Student: The target is the transcription elongation factor NusA from Nitrososphaera, possibly just one domain of it: MKTPICSFDAKSGVLCAKCDEKLHAGNITQDDVDAAVRLTRVANKSQDVDRFTLSRGARVDDDYILVLRGPDVMSIRANPSLAERIEREFGHKVHYVESEASERGLVESLFHPARVLSINHFYLPDGNKVTKAVVAGKSSSQKINVEKVQRIAKAVRNIELLVEFEQR

The starting design is a 78-residue minibinder: SSSDEELDEFVAMFRQAVAKAKEKLGGKFDPDDEEDLDVLVELFEEVFAEFEDVEWSEDEKKDHVRKLLKKYPDVLNQ

How does it sit?

Tutor: Every structure and effect on binding here is computed, not measured. The binder's Phe10, Phe48, Phe51, Val54, Trp56 and His64 gather around target Phe8. Its third helix lies along target residues Ser12 to Cys16.

Student: The first candidate swaps the binder's Trp56 to His. That loop residue rests against target Phe8 and Cys16. What happens?

Tutor: It is predicted to bind more tightly and becomes the best design so far. His56 touches target Cys16 and Lys18, and the binder shifts: its Glu6 reaches target Lys45 and its Glu50 meets target Ser7 and Phe8, while its Phe51 and Asp53 lose contacts. The smaller ring may permit this reseating.

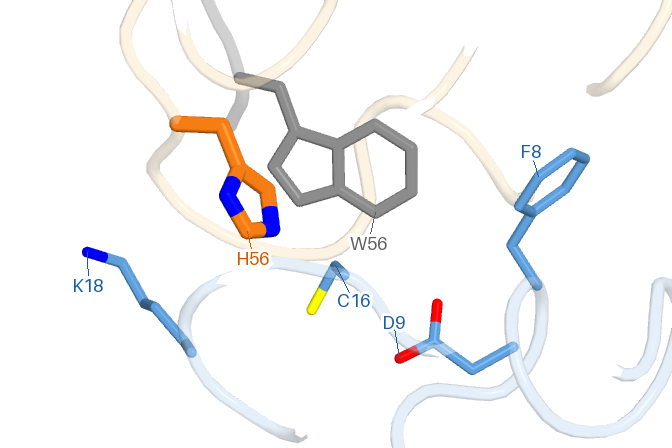
Trp56 to His near target Phe8, Cys16 and Lys18, with the old side chain gray, the new orange and target residues blue. Dashes in these pictures mark polar contacts in a single prediction; the text counts only contacts that most of the models share.

Student: Building on that, what about Glu50 to Val? This loop glutamate touches target Ser7 and Phe8 and forms a salt bridge with Lys11.

Tutor: Predicted affinity decreases sharply, and no reliable bound arrangement emerges. Valine is short and uncharged, so losing the salt bridge is a plausible cause.

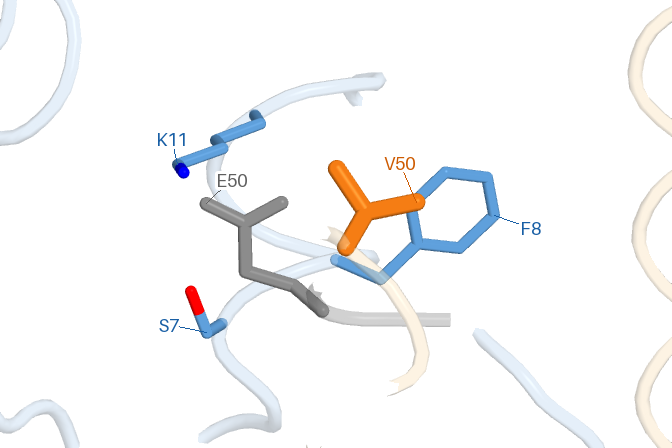
Glu50 to Val, with target Ser7, Phe8 and Lys11.

Student: Glu60, in helix 3, touches target Ala17 and pairs with Lys18. And Glu60 to Ile?

Tutor: It scores level with the best design so far and isn't kept. Isoleucine still leans on target Lys18, suggesting that this salt bridge is dispensable.

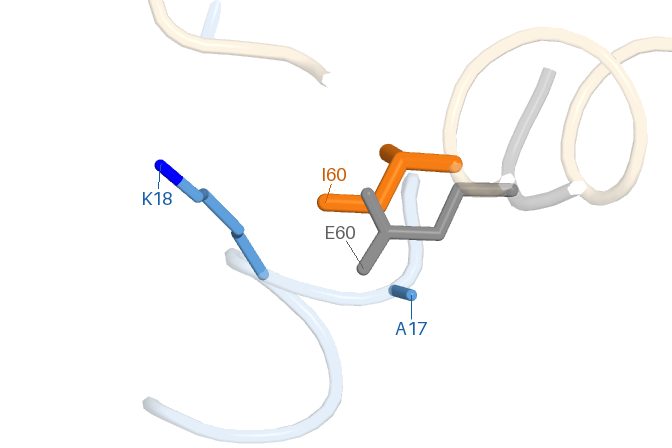
Glu60 to Ile beside target Ala17 and Lys18.

Student: How about Glu55 to Asp, where the loop's backbone hydrogen-bonds to target Lys18?

Tutor: Predicted binding is essentially unchanged, and Glu55 stays. Aspartate only grazes that lysine, so the bond probably contributes little.

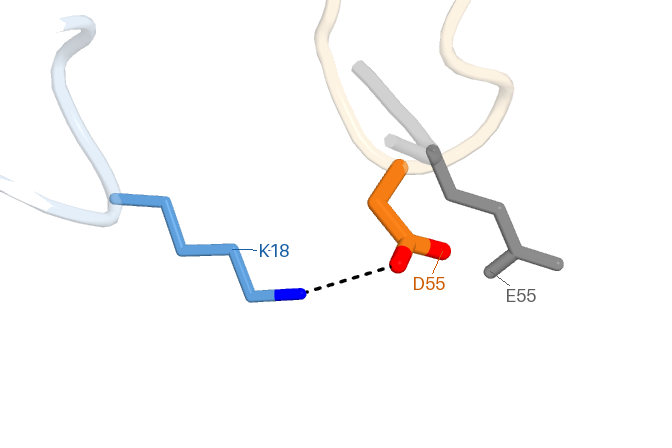
Glu55 to Asp beside target Lys18.

Student: Suppose we combine Ser2 to Phe, Gln16 to Ala and Phe48 to Met. Ser2, near the chain's start, and Gln16, in helix 1, make no lasting contact; loop residue Phe48 touches target Phe8.

Tutor: The calculation strongly disfavors this candidate and cannot place it with confidence. Removing a ring beside target Phe8 may hurt, but the three effects can't be separated.

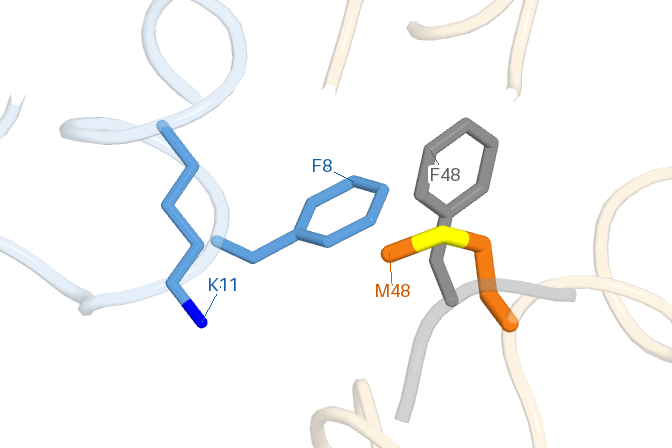
Phe48 to Met, with target Phe8 and Lys11.

Student: What if that neighbor of target Phe8 changes alone, Phe48 to Glu?

Tutor: It scores far below the best design so far. Glu48 still touches target Phe8 and adds a salt bridge with Lys11, while binder Glu60 leaves target Ala17. The new charge pair apparently cannot replace hydrophobic, aromatic packing.

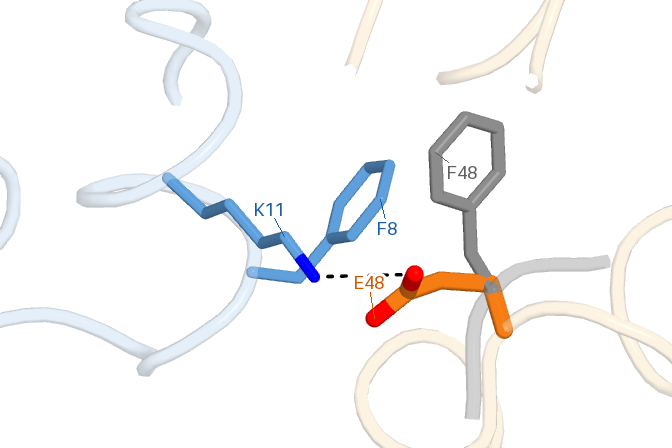
Phe48 to Glu, with target Phe8 and Lys11.

Student: Next come Asp53 to Ile, Glu60 to Asp and Tyr72 to Phe. In the loops, Asp53 now has no stable contact and Tyr72 hydrogen-bonds to target Ser12's backbone. Glu60 meets target Ala17 and Lys18.

Tutor: This candidate is predicted to bind far more weakly. Ile53 stays unengaged, Asp60 loses the salt bridge, and Phe72 lacks the bonding hydroxyl. Binder Glu55 and Lys71 gain contacts, but Glu50 lets go of target Ser7, Phe8 and Lys11. That loss may matter, though no single swap can be blamed.

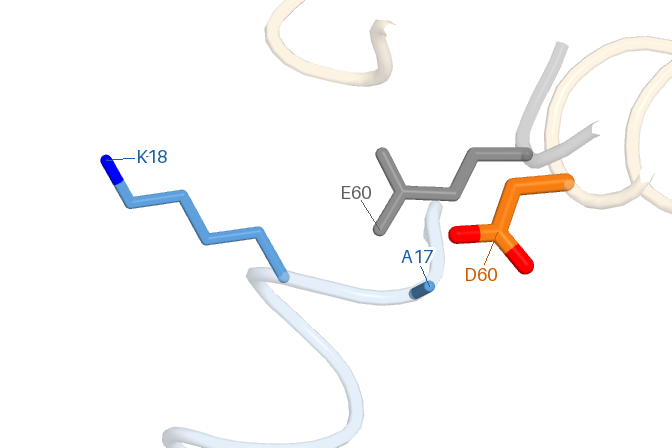
Glu60 to Asp, with target Ala17 and Lys18.

Student: Phe10, in helix 1, lies against target Phe8 and Ser12. What does Phe10 to Trp do?

Tutor: The calculation has no clear preference, so Phe10 remains. Tryptophan touches the same residues, suggesting room for a larger ring but no reward for it.

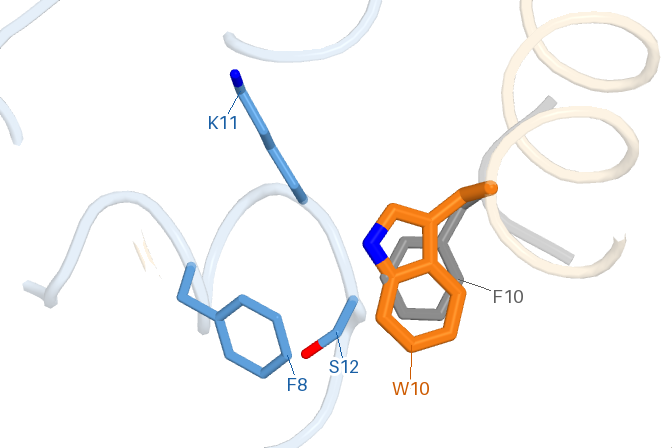
Phe10 to Trp near target Phe8, Lys11 and Ser12.

Student: And Glu6 to Lys in the same helix? The glutamate touches target Arg41 and forms a salt bridge with Lys45.

Tutor: Predicted affinity decreases steeply, leaving no trustworthy placement. A positive side chain is probably repelled by this positive patch.

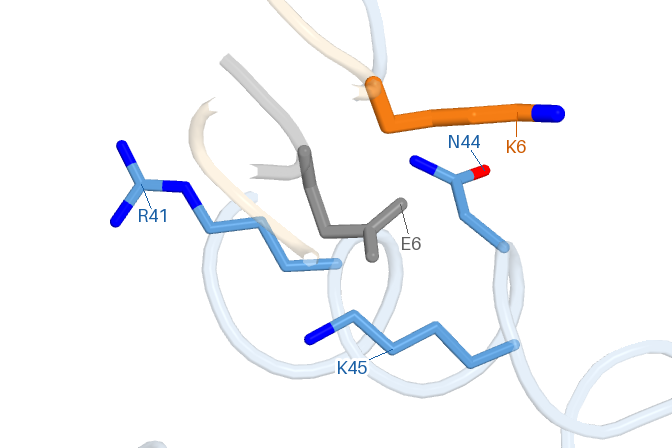
Glu6 to Lys, with target Arg41, Asn44 and Lys45.

Student: Consider Glu5 to Met, Phe44 to Glu and Glu55 to Arg together. Glu5 in helix 1 pairs with target Lys45, Phe44 in helix 2 touches target Phe8, and Glu55's backbone bonds to target Lys18.

Tutor: The combination is heavily disfavored by the calculation, and its position is uncertain. Breaking a salt bridge, charging a hydrophobic contact or putting arginine near lysine could each contribute.

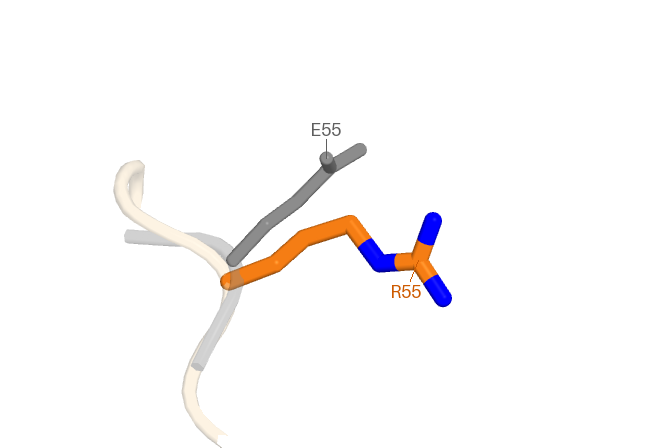
Glu55 to Arg, with no target residue near enough to draw.

Student: What about Ser2 to Phe, Leu7 to Met and Asp74 to Ser? Leu7 is in helix 1, the others are in loops, and none touches the target consistently.

Tutor: Predicted affinity increases, making this the best design so far, with all three swaps carried forward. Phe2 settles against target Val37 and Arg38, Met7 reaches target Ser12 and Val37, and Ser74 stays unengaged. Binder Glu6 trades target Lys45 for a salt bridge with Arg38 and a backbone hydrogen bond to Arg41, while binder Glu60 and His64 shed some packing. Covering hydrophobic target Val37 plausibly helps, but the credit belongs to the set.

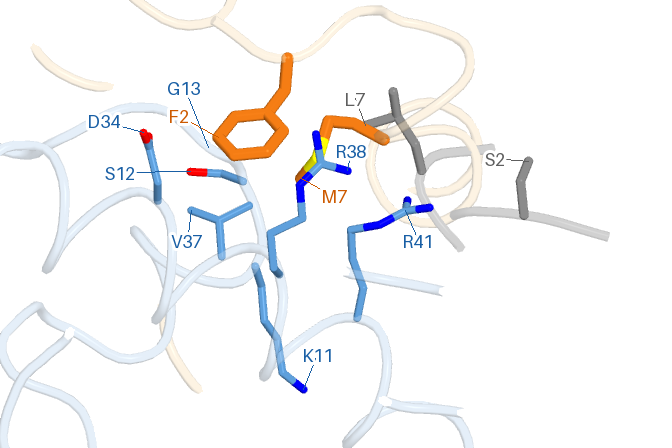
Leu7 to Met and Ser2 to Phe, with target Ser12, Val37, Arg38 and Arg41.

Student: His64, in helix 3, touches target Phe8, Leu15 and Cys16 and hydrogen-bonds to Val14's backbone. How does His64 to Met fare?

Tutor: It is predicted to bind much more weakly. Methionine keeps target Phe8 and Cys16 but cannot donate the hydrogen bond, which may anchor the helix. The binder shifts, its Phe2 leaving target Val37 and Arg38 and its Glu6 losing the salt bridge.

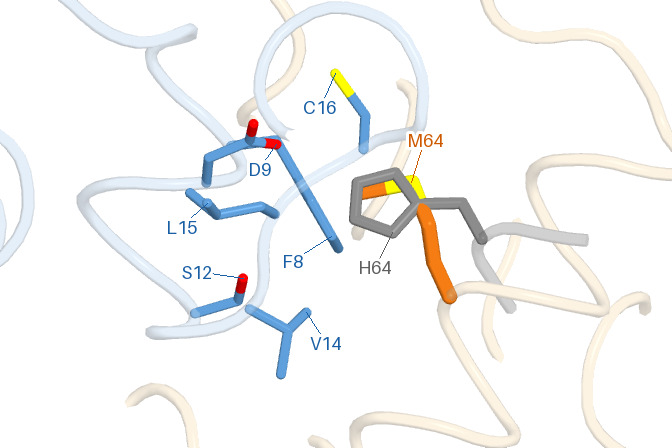
His64 to Met near target Phe8, Val14, Leu15 and Cys16.

Student: Take Glu9 to Pro, Phe48 to Met and Lys67 to Arg. Glu9 in helix 1 brushes target Asn44 and Lys45, and Phe48 touches target Phe8. Lys67 in helix 3 rests on target Val14 and bonds to Leu15's backbone.

Tutor: Together they score far below the best design so far. Pro9 makes no lasting contact, Met48 retains target Phe8, and Arg67 turns to pair with target Asp20. Binder Phe2 and Glu6 lose their hold around target Arg38. Proline may distort helix 1, though its effect isn't isolated.

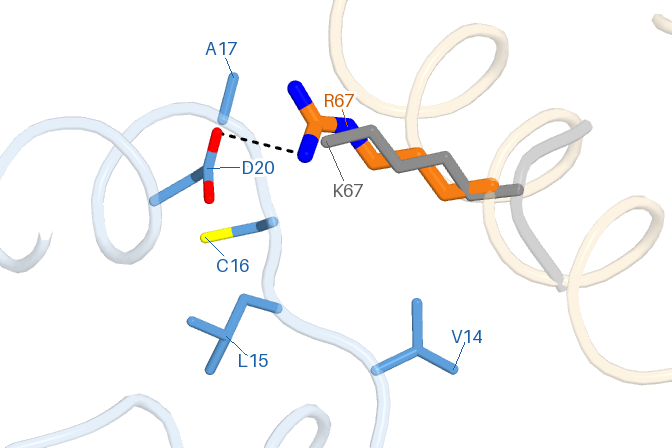
Lys67 to Arg, with target Val14, Leu15 and Asp20.

Student: What does Glu55 to Asp do in this background, where Glu55 only skims target Lys18?

Tutor: Predicted affinity holds steady, and the swap isn't adopted. Asp55's backbone hydrogen-bonds to that lysine, again suggesting that this bond counts for little.

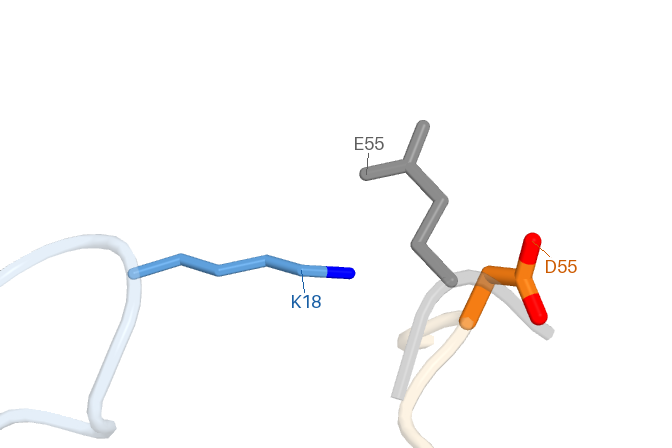
Glu55 to Asp near target Lys18.

Student: And Glu50 to Gln? The glutamate lies against target Ser7, Phe8 and Lys11, pairing with the lysine.

Tutor: The calculation strongly disfavors it. Gln50 holds no steady contact, the binder moves, and its Phe2 and Glu6 part from target Arg38. Glutamine is similar in size but neutral, so, taken with valine's result, this points to the charge.

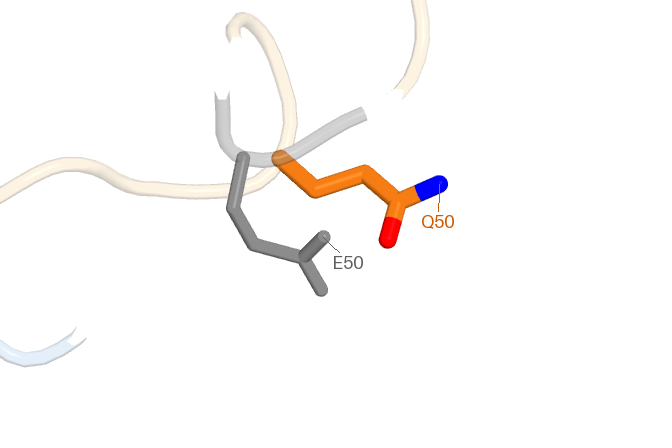
Glu50 to Gln, with the old binder overlaid on the new placement and no target residue near enough to draw.

Student: How about Met7 to Asp, Glu50 to Val and Lys67 to Val? On the target, the first touches Ser12 and Val37, the second Ser7, Phe8 and Lys11, and the third Val14 and Leu15.

Tutor: This candidate is predicted to bind far more weakly, with no dependable bound structure. Glu50 to Val was damaging alone and might suffice; the other swaps' shares are unknown.

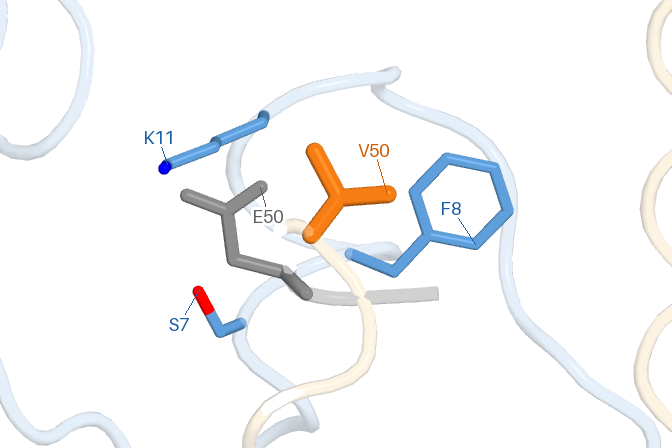
Glu50 to Val, shown with target Ser7, Phe8 and Lys11.

Student: What about His64 to Ile, replacing the ring that touches target Phe8, Leu15 and Cys16 and bonds to Val14?

Tutor: Predicted affinity decreases greatly. Like methionine, isoleucine retains target Phe8 and Cys16 but loses Leu15 and the hydrogen bond, and the binder slips off target Val37 and Arg38. Hydrophobic bulk alone seems insufficient here.

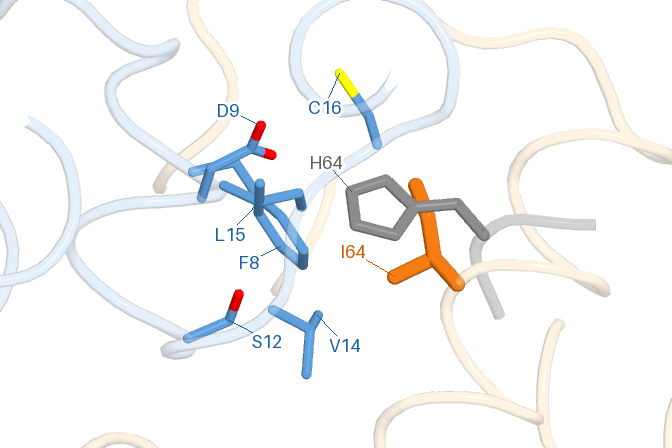
His64 to Ile near target Phe8, Val14, Leu15 and Cys16.

Student: Which design is best overall?

Tutor: The one carrying Trp56 to His, Ser2 to Phe, Leu7 to Met and Asp74 to Ser. It has a confidently modelled interface and is predicted to bind much more tightly than the start: SFSDEEMDEFVAMFRQAVAKAKEKLGGKFDPDDEEDLDVLVELFEEVFAEFEDVEHSEDEKKDHVRKLLKKYPSVLNQ

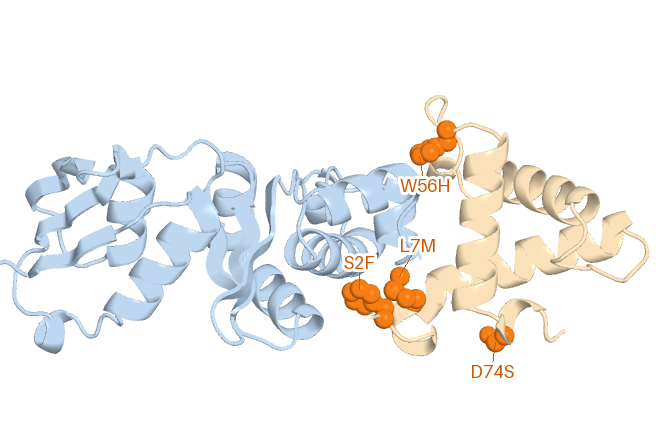
The final complex, with the target pale blue, the binder pale orange and side chains that differ from the start as orange spheres.

Student: So what does this target want from a binder?

Tutor: The predictions favor an aromatic cluster around target Phe8, supplied by binder Phe10, Phe44, Phe48 and Phe51. Position 10 tolerates tryptophan, while nearby position 56 prefers histidine to it. They favor negative charges at binder Glu50 and Glu6, facing target Lys11 and Arg38, and a ring that both packs and hydrogen-bonds at binder His64. Binder Lys67 and Tyr72 also bond to the target's backbone, though neither is changed alone. Hydrophobic Phe2 and Met7 over target Val37 are favored as a set with binder Ser74.

Binder positions 55 and 60 look more forgiving. The predictions argue against neutralizing Glu50, reversing Glu6's charge, putting an acid in place of Phe48 or giving position 64 a purely hydrophobic side chain.